Q: The target is an EthD domain-containing protein: MVGPDGPAPVEGEGLGDGPVRLIAFVKRREGTTREEFLEHWRDRHGPLIRDTPGLARHIERYEQMAARPGDRSGWDGVAVQQFRSWSDFVGLLSDPAAAAMRADEEAFLDPASTKVVFTADRVVVIGDDALTSDVEMTLDEPVTPLDELSPEGGREPRERSR

The starting nanobody, numbered sequentially along its chain, is: QVQLQESGGGLVQAGGSLRLSCAASGRIDSIFLMAWFRQTPGKEREFVAAIFWPDGSALYADSVKGRLTISRGNAKNTVSLQMNVLKPDDTAVYYCAALQDRDASFTFYWGQGTQVTVSS

Here is the predicted structure of the unmutated complex.
């Protein structure tokens, strides 16, 4: 019989304290061209997350990977998000700013089609663990002052080539 | 649409205990997690505890570990927060929250909150 003191807490049970990684597979909103989707995702949605403290402070890594032109998978892109902890993940979702993030997603994504996988530890079978060079491969973006990165001021320097 | 109903708040002396409950209703196809947050006037809402629905795993803020226990309730889609050895600093409005997983699309819902007051 359980006494008045409920069960003792269990440290790190099941989830541990992070890190958390999720991979989101996205489709563009119906009626949106691929170019409109990419421009919004890169130039408006990404900066919204990066420049909003209630969103950005919890995120260790956020990457956007558009499907190549001619892809036949039915997906328009993949996002990878990594958080230092489950507390940070829940903190992002519960922040008052999350409503603005979700509203912006409705402008260019089909949220009903989005699929999310929470992944376990990454295992590198072939290749180098030094991943910072992958970030530099998003090459030709100009440096824009923060006040010009407002939703009205954001810019796309060049289309990506294949 | 999901609705959340909290209960169990109230006034208690320091060192005492309370048990909060929250029931989810409405369109509750799939709950990924349920959680408790708390807020004192003038401060941001603070994470307290979460429980992942599929496997019952729990997560706690450092400020409450060892004293608070989150668990799935006996009724479907109900979560409880057992609060022991309460301190005046635990005085806050406690909010239930749920993260709904609808076909891998996630939406976060809030309850109306329940007041917990711990007197010295």
């Amino acid at each position: 019989m359980v006494g008045p003191d409920g069960p003792a807490p269990v440290e790190g049970e099941g989830l541990g304290d992070g890190p958390v990684r999720l991979i989101a597979f996205v489709k563009r909103r119906e009626g949106t061209t691929r170019e409109e989707f990419l421009e919004h995702w890169r130039d408006r949605h990404g900066p919204l997350i990066r420049d909003t403290p209630g969103l950005a402070r919890h995120i260790e890594r956020y990457e956007q990977m558009a499907a190549r032109p001619g892809d036949r998978s039915g997906w328009d892109g993949v996002a990878v998000q990594q958080f230092r902890s489950w507390s940070d993940f829940v903190g992002l979702l519960s922040d008052p700013a999350a409503a603005a993030m979700r509203a912006d997603e409705e402008a260019f994504l089909d949220p009903a089609s989005t699929k999310v996988v929470f992944t376990a530890d990454r295992v590198v079978v072939i290749g180098d663990d030094a991943l910072t060079s992958d970030v530099e491969m998003t090459l030709d973006e100009p440096v824009t002052p923060l006040d010009e990165l407002s939703p009205e001021g954001g810019r796309e320097p060049r289309e990506r080539s294949r | 649409q999901v609705q959340l109903q909290e209960s169990g708040g109230g006034l208690v002396q320091a060192g005492g205990s309370l048990r909060l409950s929250c029931a989810a209703s409405g369109r509750i196809d799939s709950i990924f997690l349920m959680a408790w947050f708390r807020q004192t006037p003038g401060k941001e809402r603070e994470f307290v505890a979460a429980i992942f629905w599929p496997d019952g795993s729990a997560l706690y803020a450092d400020s409450v570990k060892g004293r608070l226990t989150i668990s799935r309730g006996n009724a479907k889609n109900t979560v409880s927060l057992q609060m022991n050895v309460l301190k005046p600093d635990d005085t806050a409005v406690y909010y239930c929250a749920a993260l709904q997983d609808r076909d891998a699309s996630f939406t976060f819902y809030w309850g109306q909150g329940t007041q917990v007051t711990v007197s010295s």

A: Every structure and every change in binding described here is predicted by computation rather than measured.

Q: What do the binder mutations F32Y and S57L do?

A: Predicted binding is weaker. In CDR1, Tyr32 still lies against target Phe118, and in CDR2, Leu57 meets target Leu15 as serine did. But the binder moves, its Phe52 leaving target Leu15 and its Ala104 leaving target Lys115. The added hydroxyl or the larger leucine may be hard to accommodate.

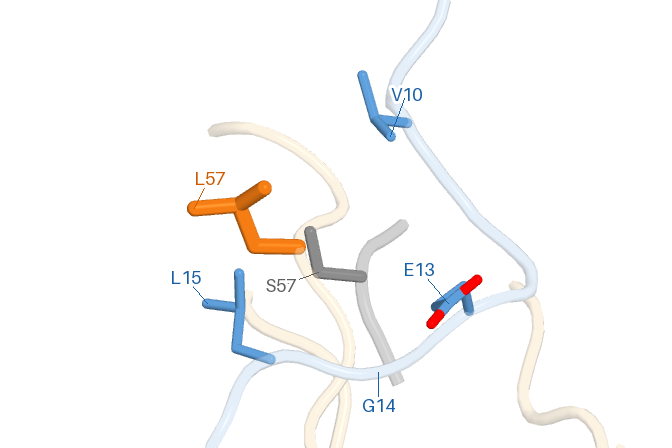
S57L beside target Val10, Glu13, Gly14 and Leu15, with the old side chain gray, the new one orange and target residues blue. These views use one predicted model apiece and draw its polar contacts as dashes; only those that persist from model to model count as bonds in the text.

Q: What about F52H and A58L, both in CDR2?

A: Computed binding goes down. Binder Phe52 rests on target Leu15 and Trp86, whereas the more polar histidine only grazes Trp86. Leu58 reaches target Pro9 as the binder resettles, which apparently does not repay the lost hydrophobic contact.

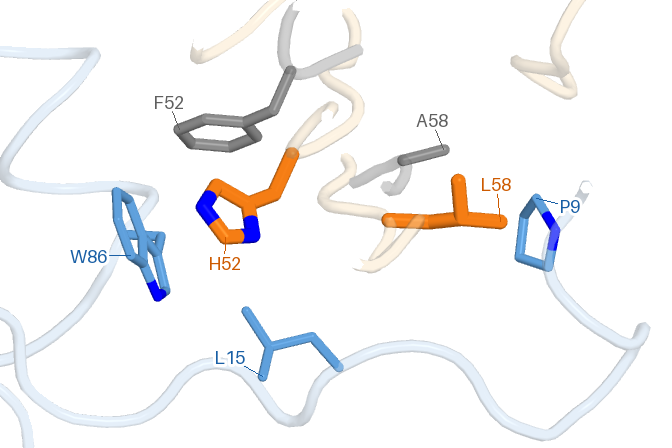
A58L and F52H with target Pro9, Leu15 and Trp86.

Q: And P54E with R102L?

A: Predicted binding is stronger, and this variant replaces the starting design as the current lead. Neither position 54 in CDR2 nor 102 in CDR3 holds a steady target contact before or after, and binder Ala104 loses target Lys115. The contacts do not explain the gain.

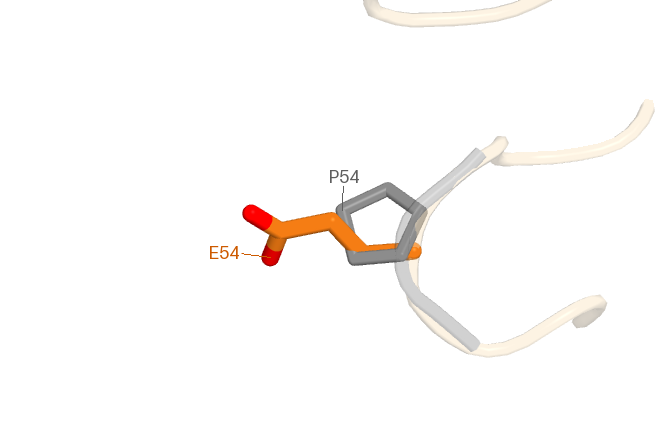
P54E, with no target residue near enough to draw.

Q: How do F32H and D103W fare?

A: Computed binding drops sharply. Binder Phe32 lay against target Phe118, but histidine finds no lasting partner. In CDR3, Trp103 trades aspartate's contact with target Ala112 for Val116, and the binder repositions, bringing its Leu59 to target Leu15. Either the lost aromatic pairing or tryptophan's bulk could be responsible.

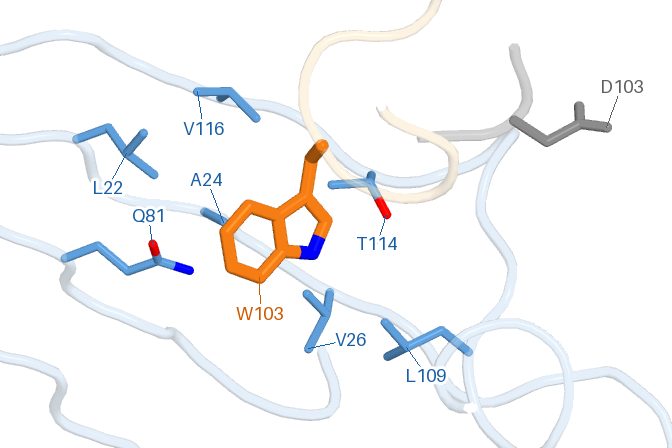
D103W, with the old binder laid onto the new pose, near target Ala24, Thr114 and Val116.

Q: What happens with D103G and S105L?

A: The variant has weaker predicted binding than the current lead. Gly103 gives up target Ala112 and only brushes Pro111, Thr114 and Val116. Where serine scarcely reached target Arg102, Leu105 presses against it and Pro111. The binder moves, perhaps to make room for leucine, though the two effects cannot be separated.

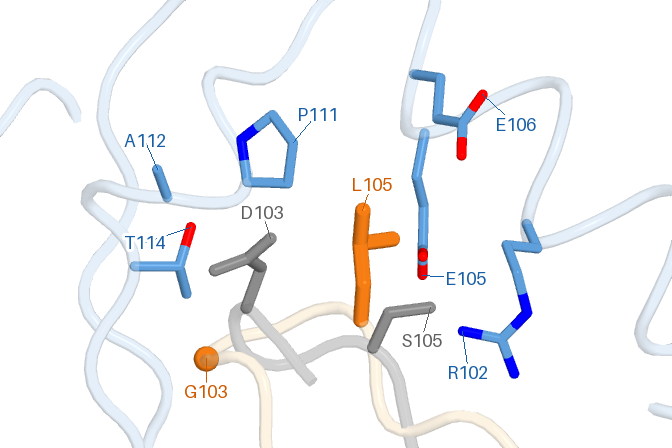
S105L and D103G near target Arg102, Pro111, Ala112 and Thr114.

Q: What comes of L59Q and F106R?

A: Computed binding falls. In CDR3, Phe106 sat among target Leu93, Val116 and Phe118, with a backbone hydrogen bond to target Arg102. Arginine keeps only Leu93 and adds a salt bridge to target Glu105. Gln59 retains target Trp86 but loses Asp17, and binder Phe37, Phe52 and Leu99 also shed contacts. A charge pair seems a poor substitute for a ring in this hydrophobic patch.

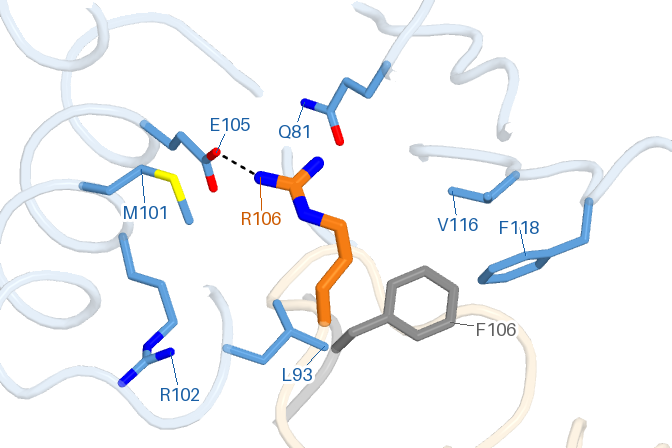
F106R among target Leu93, Glu105, Val116 and Phe118.

Q: And I51L together with F108N?

A: Predicted binding weakens. Binder Phe108 spans Val90, Leu93 and Ser94 on a target helix, while the small, polar asparagine just skims Leu93. Position 51 loses only a faint touch on target Pro9. The binder shifts, and CDR3 loses contacts with target Ala112 and Thr114. Uncovering the helix is the likelier cause.

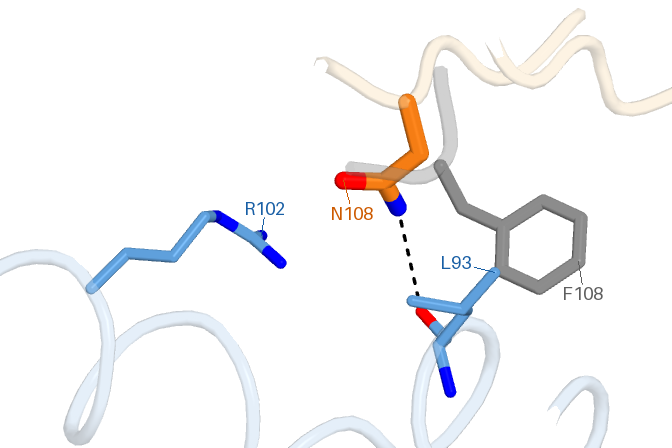
F108N, with the old binder laid onto the new pose, beside target Leu93 and Arg102.

Q: What do L33W and S105G do?

A: They lower computed binding. Binder Leu33 hardly reached target Val90, whereas tryptophan engages both Val90 and Trp86. Gly105 drops a light touch on target Arg102. As the binder reorients, its Phe47 swaps target Val90 for Asp17, Trp86 and Ser87, its Phe37 leaves target Ser94, and its Phe52 leaves target Leu15. The large ring may gain its place at its neighbors' expense.

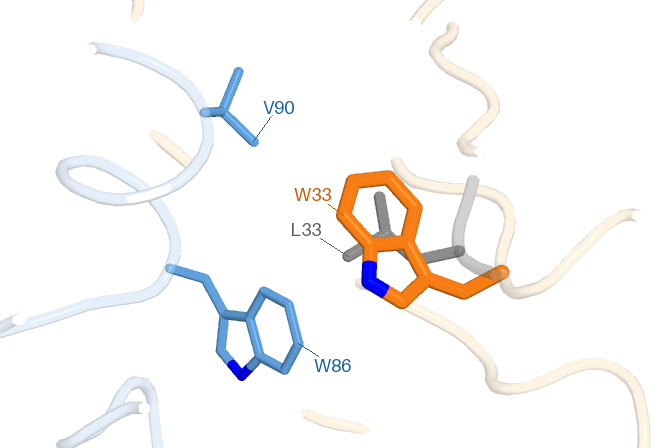
L33W with target Trp86 and Val90.

Q: What about D101Q with D103G?

A: Predicted binding is much stronger, making this the current lead. Gln101 lightly touches target Val116, where aspartate had no steady partner, and Gly103 again exchanges target Ala112 for glancing contacts. More happens nearby: binder Ala104 gains a backbone hydrogen bond to target Thr114, Phe106 reaches target Phe89, and Thr107 meets target Arg102. Less negative charge and more flexibility may let CDR3 settle closer. D103G also appeared in a variant with weaker predicted binding, so it cannot take the credit alone.

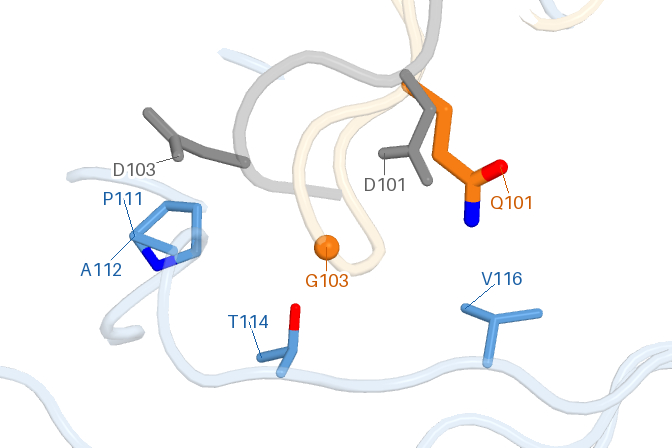
D103G and D101Q near target Pro111, Ala112, Thr114 and Val116.

Q: How does the variant with A58Y and T107D compare?

A: Computed binding goes down steeply. Tyr58 keeps alanine's backbone hydrogen bond with target Leu15, adds others to Glu13 and Gly14, and leans on Val10. Asp107 turns threonine's contact with target Arg102 into a salt bridge. The binder moves, but these seemingly favorable contacts leave the loss unexplained.

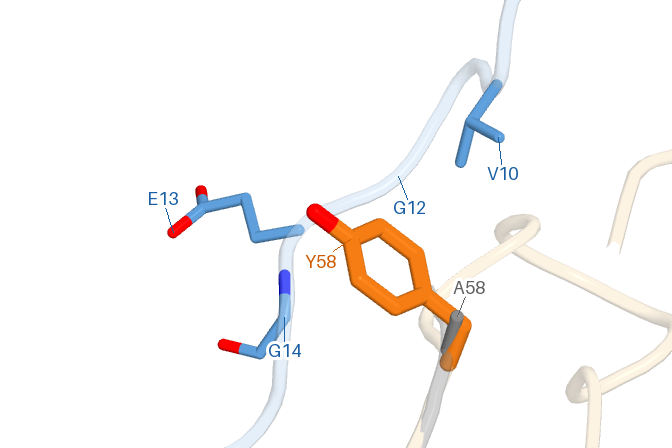
A58Y beside target Val10, Gly12, Glu13 and Gly14.

Q: And F32P with F108Y?

A: Predicted binding is far weaker. The binder cannot be placed reliably, so its new contacts are unknown. In the current lead, Phe32 touches target Trp86 and Phe118, and Phe108 covers the target helix. Proline removes an aromatic ring and constrains the backbone, while tyrosine adds a hydroxyl, and either might disturb the fit.

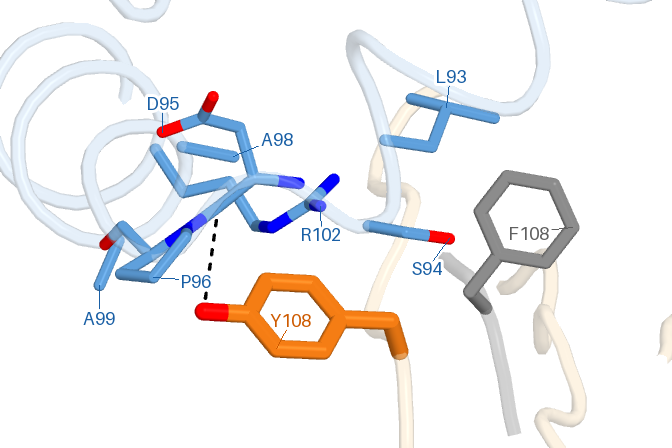
F108Y with target Leu93, Ser94 and Arg102.

Q: What is the result of T107R and F108W?

A: Computed binding declines. Position 107 leaves target Arg102 for a salt bridge with target Glu106. Trp108 keeps phenylalanine's helix contacts and adds a hydrogen bond to the backbone of target Leu93. However, binder Ala104 loses its bond to target Thr114, and framework Trp110 leaves target Ser94, suggesting that the larger side chains unsettle their surroundings.

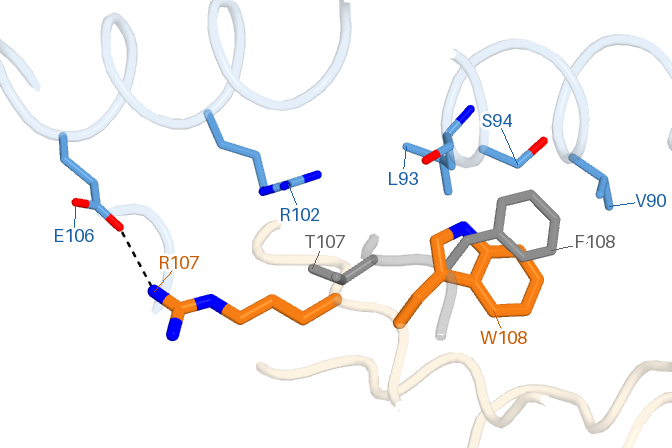
F108W and T107R with target Val90, Leu93, Ser94, Arg102 and Glu106.

Q: What about S30D and Q100L?

A: Computed binding goes up, and this variant becomes the current lead. Neither position 30 in CDR1 nor 100 in CDR3 steadily touches the target, before or after. Binder Ala104 sits less snugly against target Thr114 but keeps its hydrogen bond. Nothing in these contacts accounts for the improvement.

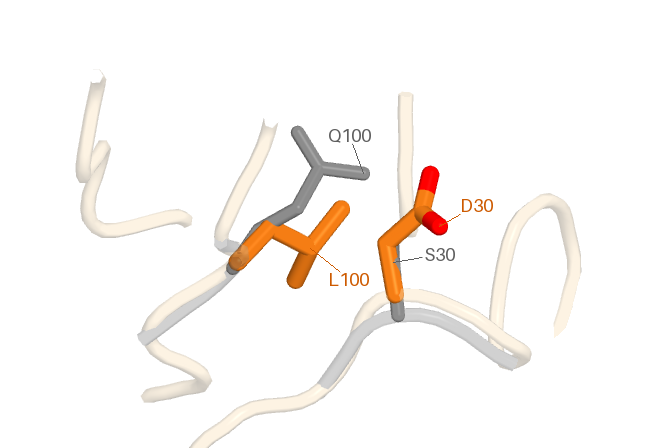
S30D and Q100L, with no target residue close enough to show.

Q: What do L99K and A104V change?

A: They make predicted binding much weaker. Lys99 still meets target Leu93, but brings a charge to a hydrophobic spot. Val104 contacts target Glu105 instead of bonding to Thr114. In the altered pose, binder Ser105 engages target Arg102 and Glu105, while Phe106 trades target Phe118 for Gln81. The charge or the branched valine may push CDR3 out of place.

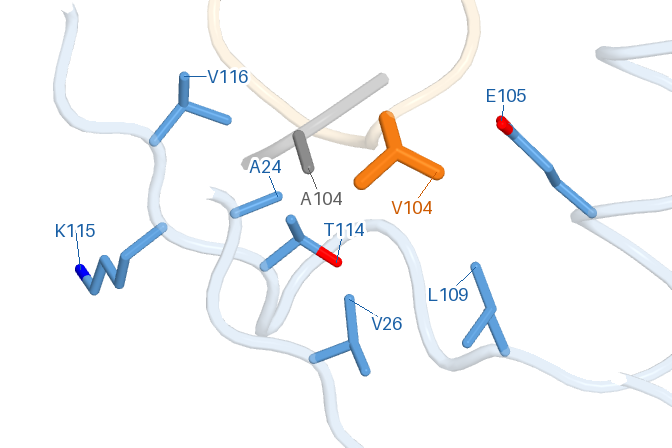
A104V near target Glu105, Thr114, Lys115 and Val116.

Q: And I28T with G56N?

A: Predicted binding is essentially unchanged, so the current lead stays. Binder position 28 has no steady contact either way. Gly56 grazed target Glu11, while Asn56 forms a backbone hydrogen bond with target Val10, to no evident benefit.

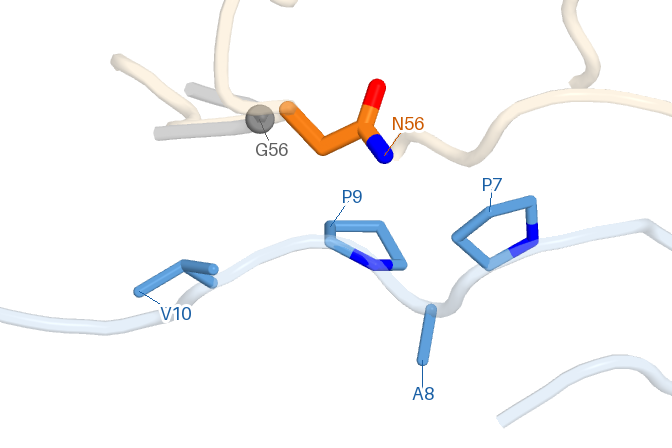
G56N beside target Pro7, Ala8, Pro9 and Val10.

Q: How do F32G and F108I fare?

A: Computed binding falls a long way. Gly32 loses target Trp86 and Phe118, and Ile108 holds target Val90 but not Leu93 or Ser94. The binder slides, its Phe47 moving from target Val90 to Trp86 and its Thr107 leaving target Arg102. New contacts with target Phe89 and Val116 apparently cannot replace the missing rings.

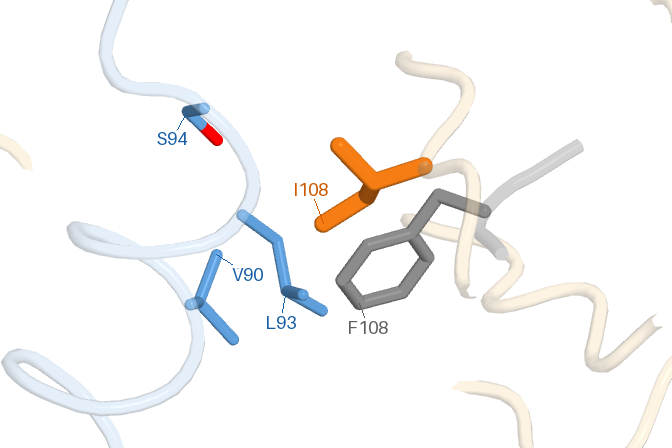
F108I with target Val90, Leu93 and Ser94.

Q: What happens with F32A and L99N?

A: Predicted binding is far weaker. Ala32 reaches neither target Trp86 nor Phe118, though Asn99 stays against target Leu93. The binder moves, picking up target Glu11 and Gly12, while its Phe106 loses target Phe89 and Phe118 and its Ala104 loses the bond to target Thr114. The original hydrophobic pair plausibly helps keep CDR3 seated.

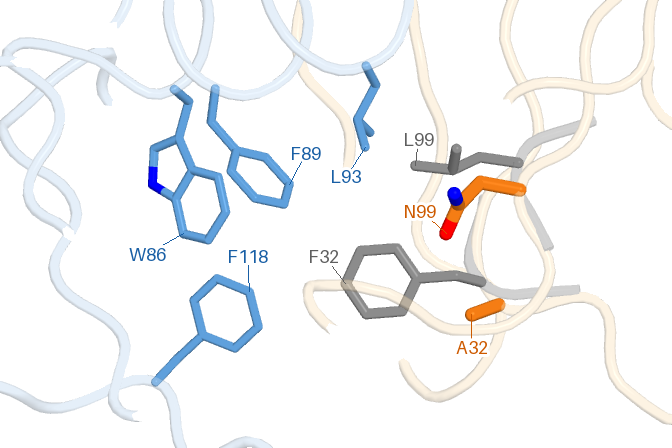
F32A and L99N with target Trp86, Phe89, Leu93 and Phe118.

Q: And G103R with S105Y?

A: There is a large drop in computed binding. Both positions had only light contacts. Now Tyr105 rests on target Pro111, and Arg103 meets target Ala112, with its positive charge close to target Lys115. The binder shifts, breaking its Ala104 bond to target Thr114 and its Thr107 contact with target Arg102. Repulsion and crowding are both plausible causes.

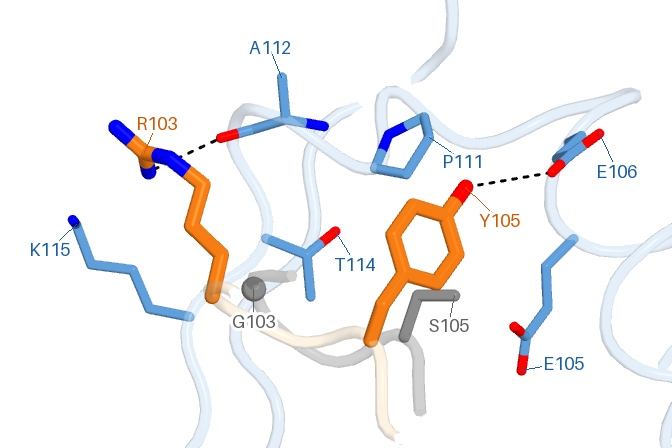
S105Y and G103R near target Pro111, Ala112, Thr114 and Lys115.

Q: Which design is best overall?

A: The current lead, carrying S30D, P54E, Q100L, D101Q, R102L and D103G, has much stronger predicted binding than the start and a confidently modelled interface. Its sequence is: QVQLQESGGGLVQAGGSLRLSCAASGRIDDIFLMAWFRQTPGKEREFVAAIFWEDGSALYADSVKGRLTISRGNAKNTVSLQMNVLKPDDTAVYYCAALLQLGASFTFYWGQGTQVTVSS

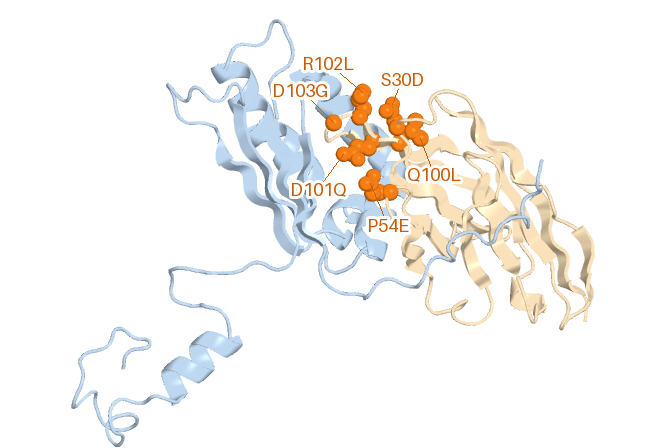
The final complex, with the target pale blue, the binder pale orange and side chains that differ from the start as orange spheres.

Q: What does this target want from a binder?

A: The predictions favor hydrophobic cover for its helix and nearby strand: binder Phe32 on target Trp86 and Phe118, Phe106 on target Phe89, Leu93 and Phe118, and Phe108 on target Val90, Leu93 and Ser94. Binder Phe52, Leu59 and Leu99 extend that cover, along with framework Phe37, Phe47 and Trp110. They also favor small, uncharged residues at binder positions 103 to 105, with Ala104 bonded through its backbone to target Thr114.

Because the mutations come in pairs, lessons about single positions are inferences. Still, the predictions argue against replacing the interface phenylalanines, even with other aromatics, making binder Leu99 polar, crowding positions 103 to 105, or putting positive charge near target Lys115. New salt bridges and hydrogen bonds do not reliably raise computed binding, while changes without direct target contact sometimes do.